Q: What surface of the target does the binder cover?

A: A largely hydrophobic patch of helices and loops, edged with polar side chains, on a globin from the Terrabacteria group. The binder is a nanobody. Nothing here is measured: all structures and outcomes are computed predictions.

Q: These are the starting sequences, numbered sequentially rather than by an antibody scheme.

Target: MEQTLYDQVGGEPFFEKLVAAFYVAIEQDELLRPMYPEDLEDSKRTMVLFLSQYWGGPTTYMQERGHPRLRMRHAPFRITKMARDHWMIAMSSALESVRSELTVDQFEEMTAYFEMAAHQMRNV

Nanobody: QVQLQESGGGLVQAGGSLRLSCKASGITLRFADTTWYRQAPGKERELVALILPNGSTNTVDSVKGRFTISRDNVQNTVYLEMNNLKPEDTAVYYCNADRPLLGLEYWGQGTQVTVSS

Co-folded model of the target and the binder:
Amino acid sequence: MEQTLYDQVGGEPFFEKLVAAFYVAIEQDELLRPMYPEDLEDSKRTMVLFLSQYWGGPTTYMQERGHPRLRMRHAPFRITKMARDHWMIAMSSALESVRSELTVDQFEEMTAYFEMAAHQMRNV
Amino acid sequence: QVQLQESGGGLVQAGGSLRLSCKASGITLRFADTTWYRQAPGKERELVALILPNGSTNTVDSVKGRFTISRDNVQNTVYLEMNNLKPEDTAVYYCNADRPLLGLEYWGQGTQVTVSS
């Protein structure tokens, strides 16, 4: 009976929109872009599936995570404080681009999650 | 600088139990997917169990009911508790951590589990 945040925001199409906006920002960021593969489509798909499941959507991410192919690769590199800050700026920009589709509480919940995740990205 | 160190493997008789540990440094497993894989001689590496950042878990059917994955966020360690072990479980067990928000993946070097009859 309880509706998940995934359902409340419109399901997978919402996360596709959010992730697309995020990767537009990544493509334009000179510090972050080299950390990602030349072809971003697998990265985008994985992120959509992960966020969908994280907020109560289908378990597709977990099911496909077990298949041999569905791993995205890019060159090993160090996640610095600066890279983390740029990442959060990119995600904040993406969240603003879909803000009209969110209530205040939904926006705050998503922002808090991404801020917490960003603070935990440091390799050093 | 990211390191995953597996431990807890060894030789055990069929029907026995082992607890594998994957201790991480340079990555916070609370925000990563952590997966146990295994590879038996002459076979492809296969997924055994997965735990997501939100605590959701999945195990493959062949070990369902016998293996349990869990995470200790204070120790930054993921465990694989293996019960009722069978000779077919003999393999090198690998820990894998993936940050899906970054698309970064790391592997441990593996720990040998040998189950004798």

Each round alters the incumbent, the best design so far. What do T35Q in CDR1 and L50W in CDR2 do?

A: The pair ranks worse. Binder Thr35 originally hydrogen-bonds to target Arg65, and binder Leu50 rests on target Met62. The larger replacements may crowd this region, but no reliable pose emerges to show how.

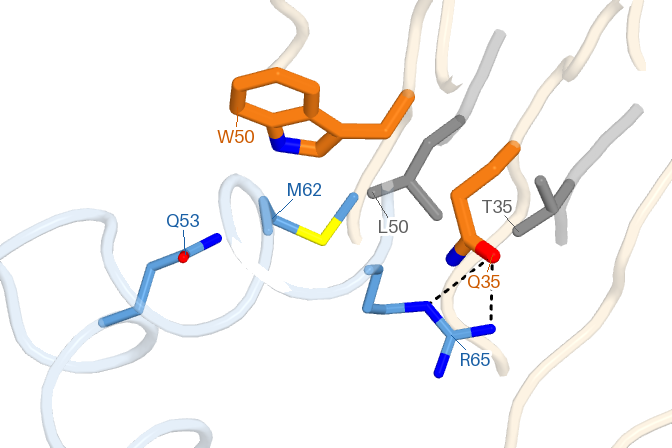
T35Q and L50W near Met62 and Arg65, with old side chains gray, new ones orange and target residues blue. Here and below, any dashes link polar atoms that lie close in one sampled model; the text follows the consensus of the predictions, so the two can differ.

Q: And D98E with L102F, both in CDR3?

A: The modelled interface improves greatly, and this becomes the incumbent. Glu98 keeps the salt bridge to target Arg65 and also reaches His74. Where Leu102 meets only target Met121, Phe102 adds Trp87, Ala117 and Ala118. The ring plausibly fills a hydrophobic hollow, though the changes share the credit.

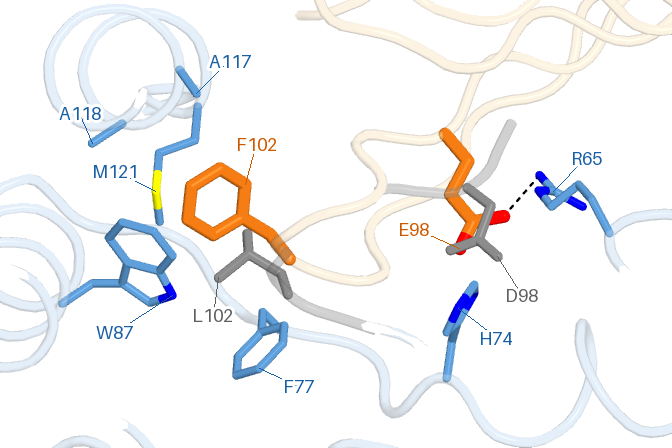
D98E and L102F with target Arg65, His74, Trp87 and Met121.

Q: What about F31L in CDR1 with N96W in CDR3?

A: That ranks far lower. Phe31 lies along a target helix, against Tyr113, Met116, Ala117 and Gln120. The smaller leucine loses Tyr113 and Ala117, though its backbone hydrogen-bonds to Gln120. Trp96 leans on target Arg65, which Asn96 only grazes, apparently without compensating.

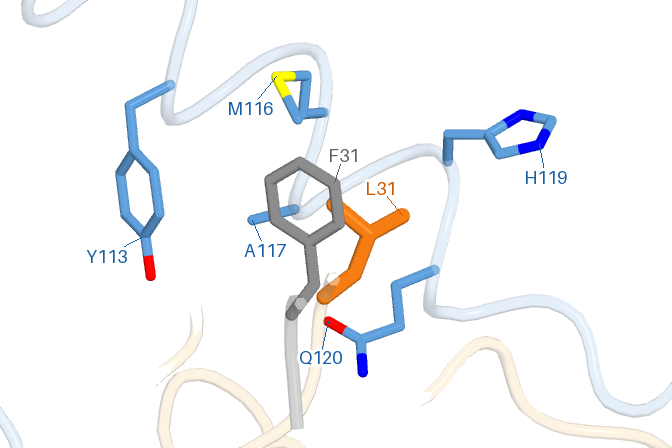
F31L beside target Tyr113, Met116, Ala117 and Gln120.

Q: How do N54R in CDR2 and P100G in CDR3 fare?

A: They are predicted to destabilize the complex greatly. Arg54 stays against target Tyr54, moving its hydrogen bond from the backbone of Gln53 to that of Tyr54. Gly100 gives up proline's contact with target Phe50, as does binder Pro53. Glycine probably both uncovers that ring and loosens the loop.

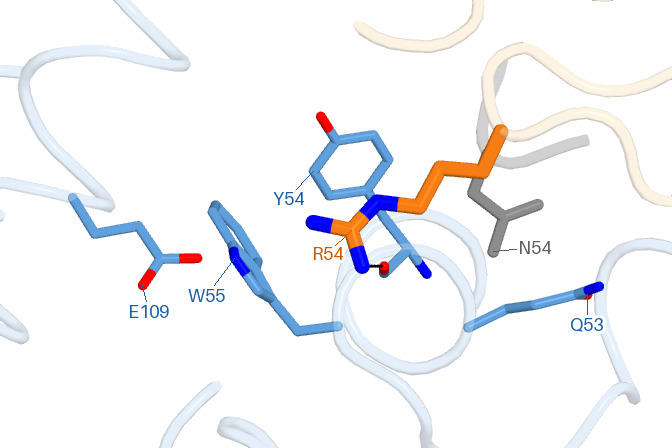
N54R near target Gln53 and Tyr54.

Q: What if F31L comes with E98S?

A: The design is inferior by the score. The pose shifts, and of Phe31's target partners, Leu31 keeps only Gln120. Ser98 offers target Arg65 a neutral hydrogen bond instead of a salt bridge and loses His74. Either loss could matter.

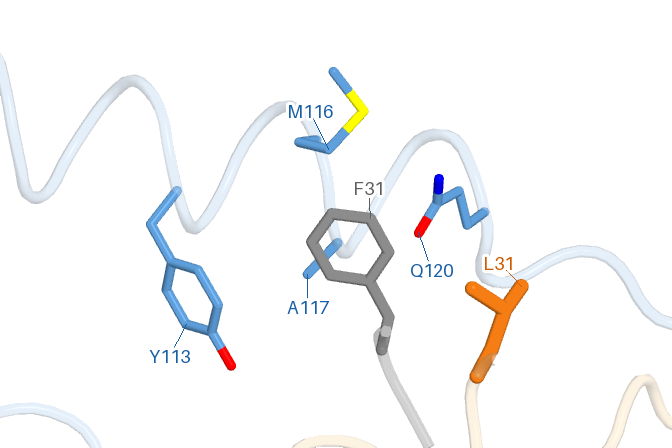
F31L with target Tyr113, Met116, Ala117 and Gln120.

Q: And R99L with P100V, in CDR3?

A: These rank higher and are carried forward. Leu99 sits against target Gln120, whereas Arg99 touches Met121. Val100 retains target Phe50 and adds Tyr61. Nonpolar side chains may suit this greasy surface, although neither change is isolated.

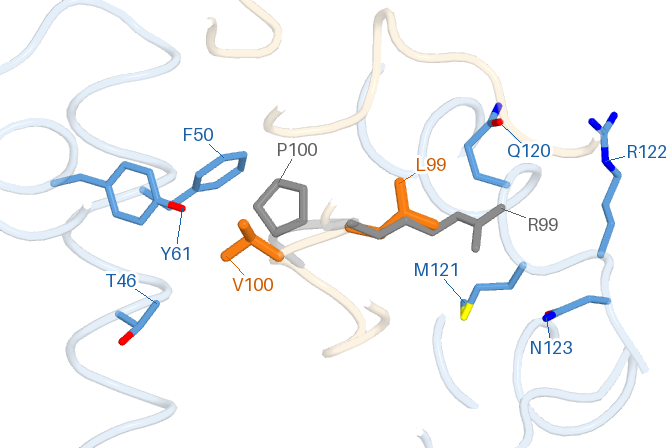
R99L and P100V among target Phe50, Tyr61, Gln120 and Met121.

Q: What comes of T28L in CDR1 and G103L in CDR3?

A: Together they are predicted to stabilize the complex, giving a new incumbent. Leu28 keeps the backbone hydrogen bond to target Gln120 and trades threonine's side-chain bond for packing. Leu103 reaches target Tyr36, where glycine has no lasting partner. Both probably bury more nonpolar surface.

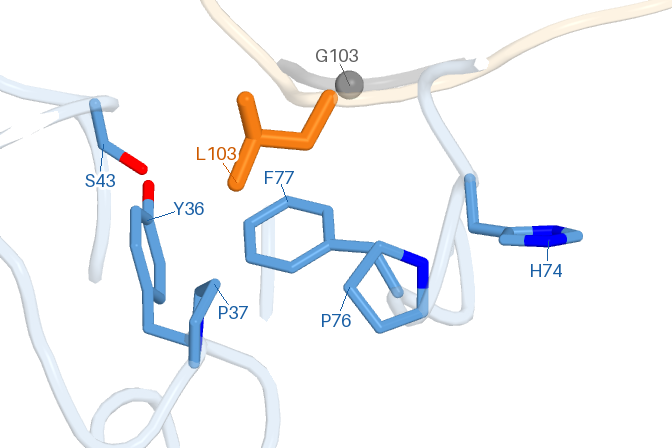
G103L near target Tyr36, Pro37 and Phe77.

Q: How about L50W with L52G, in CDR2?

A: The modelled interface deteriorates. Trp50 keeps target Met62 but loses Leu50's contact with Arg65, and Gly52 abandons target Tyr61 and Met62. Binder Asp33 also loses its salt bridge to Arg65. Bulk at one position does not seem to replace a side chain at the other.

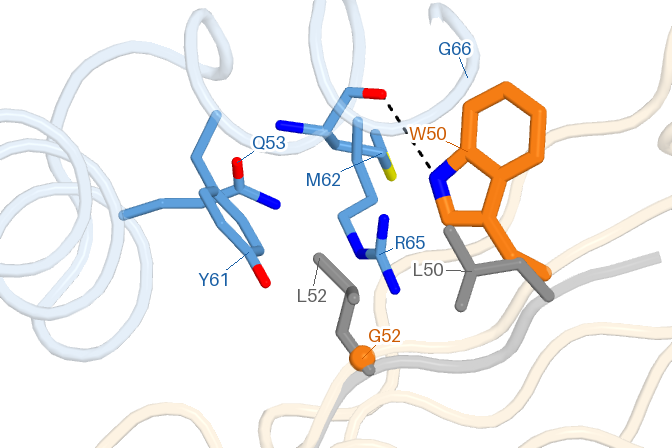
L50W and L52G beside target Tyr61, Met62 and Arg65.

Q: What happens with L28N and L99F?

A: They rank lower. Asn28 hydrogen-bonds to target Gln120 but lacks leucine's packing and backbone bond. Leu99 touches target Met121 in the incumbent, while Phe99 finds no stable partner. Less nonpolar contact is a plausible cause.

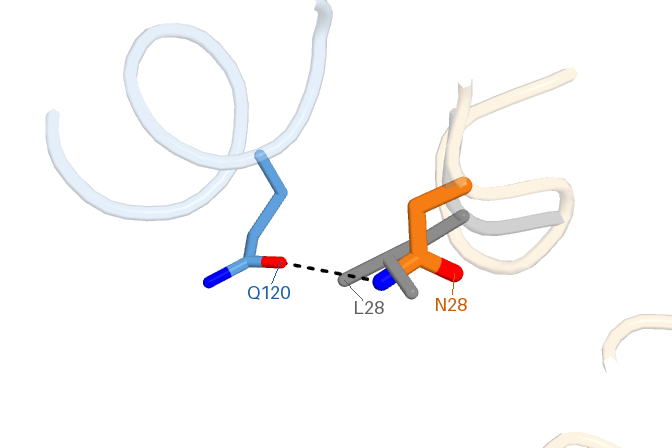
L28N next to target Gln120.

Q: And L101E with F102L, in CDR3?

A: The result is far inferior by the score. Leu101 occupies a pocket of target Met47, Phe50, Trp87, Tyr113 and Phe114. Glu101 keeps most of these and hydrogen-bonds to Tyr113, but burying a charge is usually costly. Leu102 meanwhile loses target Phe77, Ala117 and Ala118.

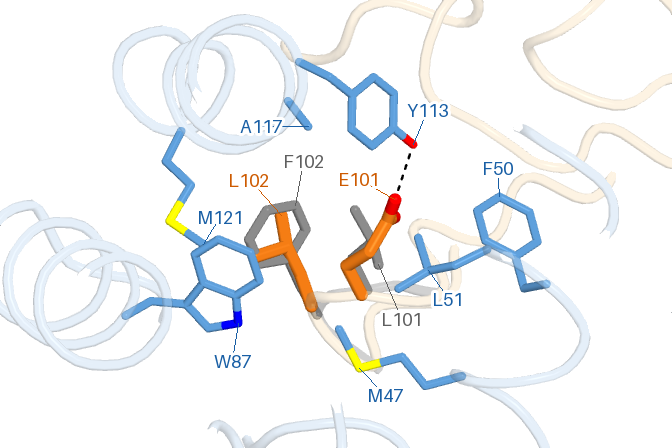
L101E and F102L among target Met47, Phe50, Trp87, Tyr113 and Met121.

Q: What do F31H and L101S do?

A: They rank far worse. No trustworthy pose is predicted, so new contacts cannot be read. Both changes make hydrophobic residues more polar, which presumably undermines Phe31's hold on the target helix and Leu101's on the pocket.

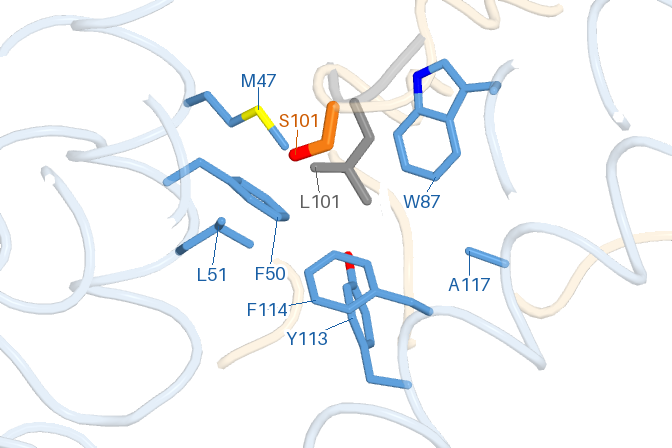
L101S with target Met47, Phe50, Trp87, Tyr113 and Phe114.

Q: How do F31W and L52W compare?

A: The modelled interface deteriorates sharply. Despite its size, Trp31 loses target Tyr113 and Ala117. Trp52 exchanges target Tyr61 for Gln53, and neighboring binder Pro53 leaves target Phe50 and Tyr54. The big rings may prevent a close fit.

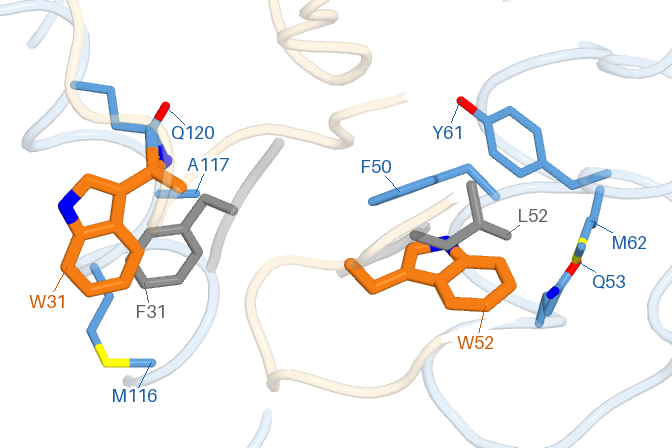
F31W and L52W with target Gln53, Met62, Met116 and Gln120.

Q: What about F102V and L103T?

A: This pair is predicted to destabilize the complex. Val102 keeps only Trp87 and Met121 of the target hollow, while Thr103 leaves target Tyr36 and just brushes Ala75. Both are probably too short to cover the same surface.

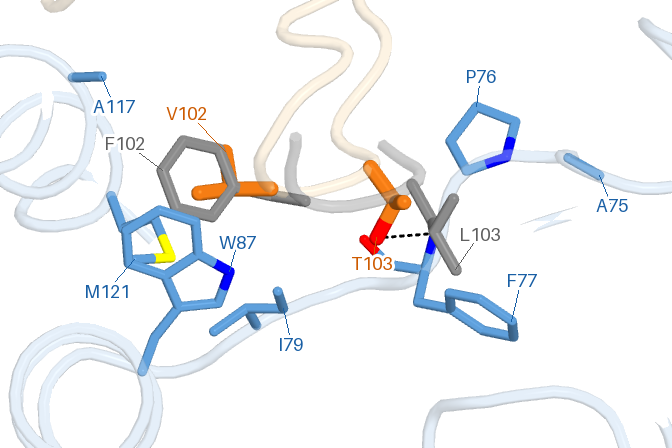
F102V and L103T near target Ala75, Phe77, Trp87 and Met121.

Q: And L28R with F102W?

A: That ranks far lower. Arg28 loses the backbone bond to target Gln120 and only skims its helix. Trp102 keeps target Trp87 but turns to Met35, Ile79 and Arg84, leaving Phe77, Ala117, Ala118 and Met121. It may be too large for phenylalanine's place.

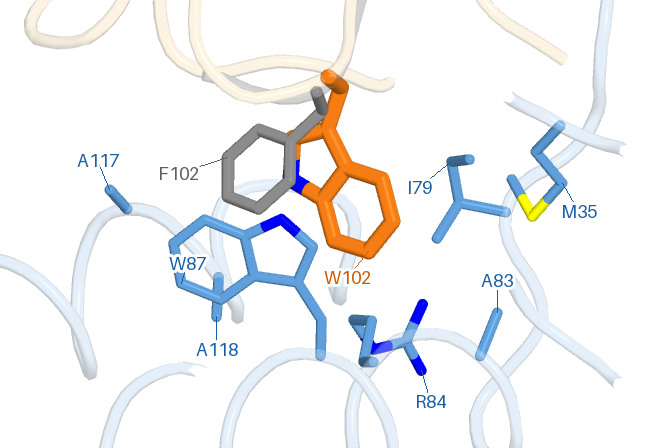
F102W among target Met35, Ile79, Arg84 and Trp87.

Q: What comes of V100Y and L101V?

A: They are predicted to destabilize the complex severely. Tyr100 leaves target Phe50 for Thr46, Met47 and a hydrogen bond to the Ser43 backbone. Val101 retains only target Trp87, so the pocket is probably underfilled.

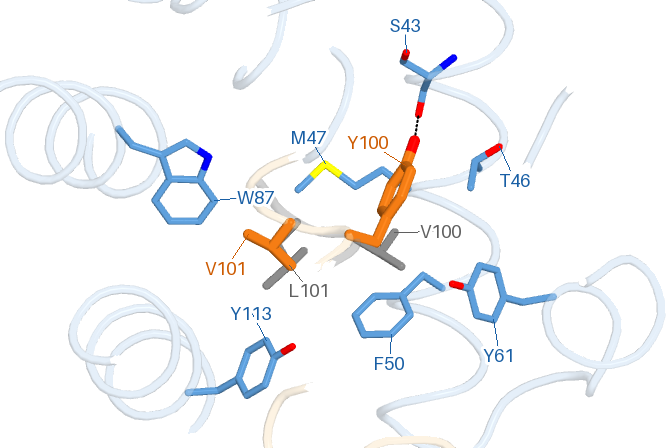
V100Y and L101V with target Ser43, Thr46, Met47 and Trp87.

Q: How about L50F with L99F?

A: The ranking is essentially unchanged, so the incumbent stays. Binder Phe50 meets target Met62 and Arg65, and Phe99 meets target Met121, just as the leucines do. This tolerance hints that L28N contributes to the earlier loss alongside L99F.

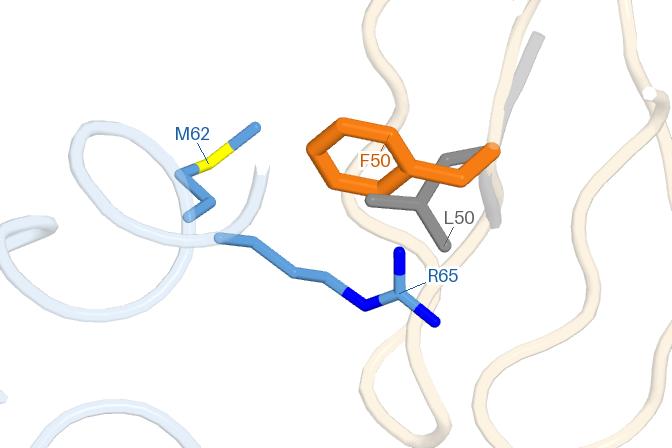
L50F beside target Met62 and Arg65.

Q: And T35D with L101M?

A: The design ranks worse. Asp35 turns threonine's hydrogen bond to target Arg65 into a salt bridge. Met101 keeps the pocket contacts and adds a backbone bond to target Tyr36. These contacts do not explain the drop.

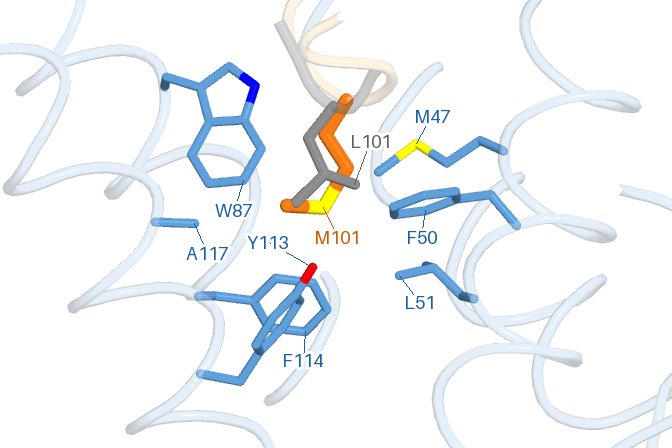
L101M among target Met47, Phe50, Trp87, Tyr113 and Phe114.

Q: Which design is best overall?

A: The one carrying T28L, D98E, R99L, P100V, L102F and G103L. It ranks far higher than the start, with a confidently predicted interface.

Final sequence: QVQLQESGGGLVQAGGSLRLSCKASGILLRFADTTWYRQAPGKERELVALILPNGSTNTVDSVKGRFTISRDNVQNTVYLEMNNLKPEDTAVYYCNAELVLFLLEYWGQGTQVTVSS

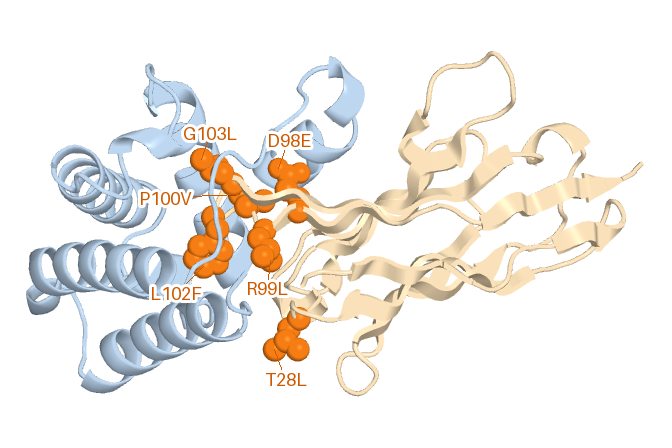
The final complex, with the target pale blue, the binder pale orange and changed side chains as orange spheres.

Q: What does this target want from a binder?

A: The predictions favor well-fitted hydrophobic side chains, especially in CDR3: Leu101 in the pocket between target Met47, Trp87 and Phe114, Phe102 against target Trp87 and Met121, and Phe31 along the helix bearing target Tyr113. Around them, binder Val100 covers target Phe50, and leucines at binder positions 28, 52 and 103 meet target Gln120, Met62 and Tyr36 respectively. Binder positions 50 and 99 accept leucine or phenylalanine.

Charge is favored at the edge, where binder Asp33 and Glu98 pair with target Arg65, and Glu98 also reaches Arg73. The predictions argue against polar or shorter residues at binder position 101, swapping either Phe31 or Phe102, glycine at 52 or 100, and tryptophan at 50 or 52. Since changes come in pairs, each single-position lesson remains an inference.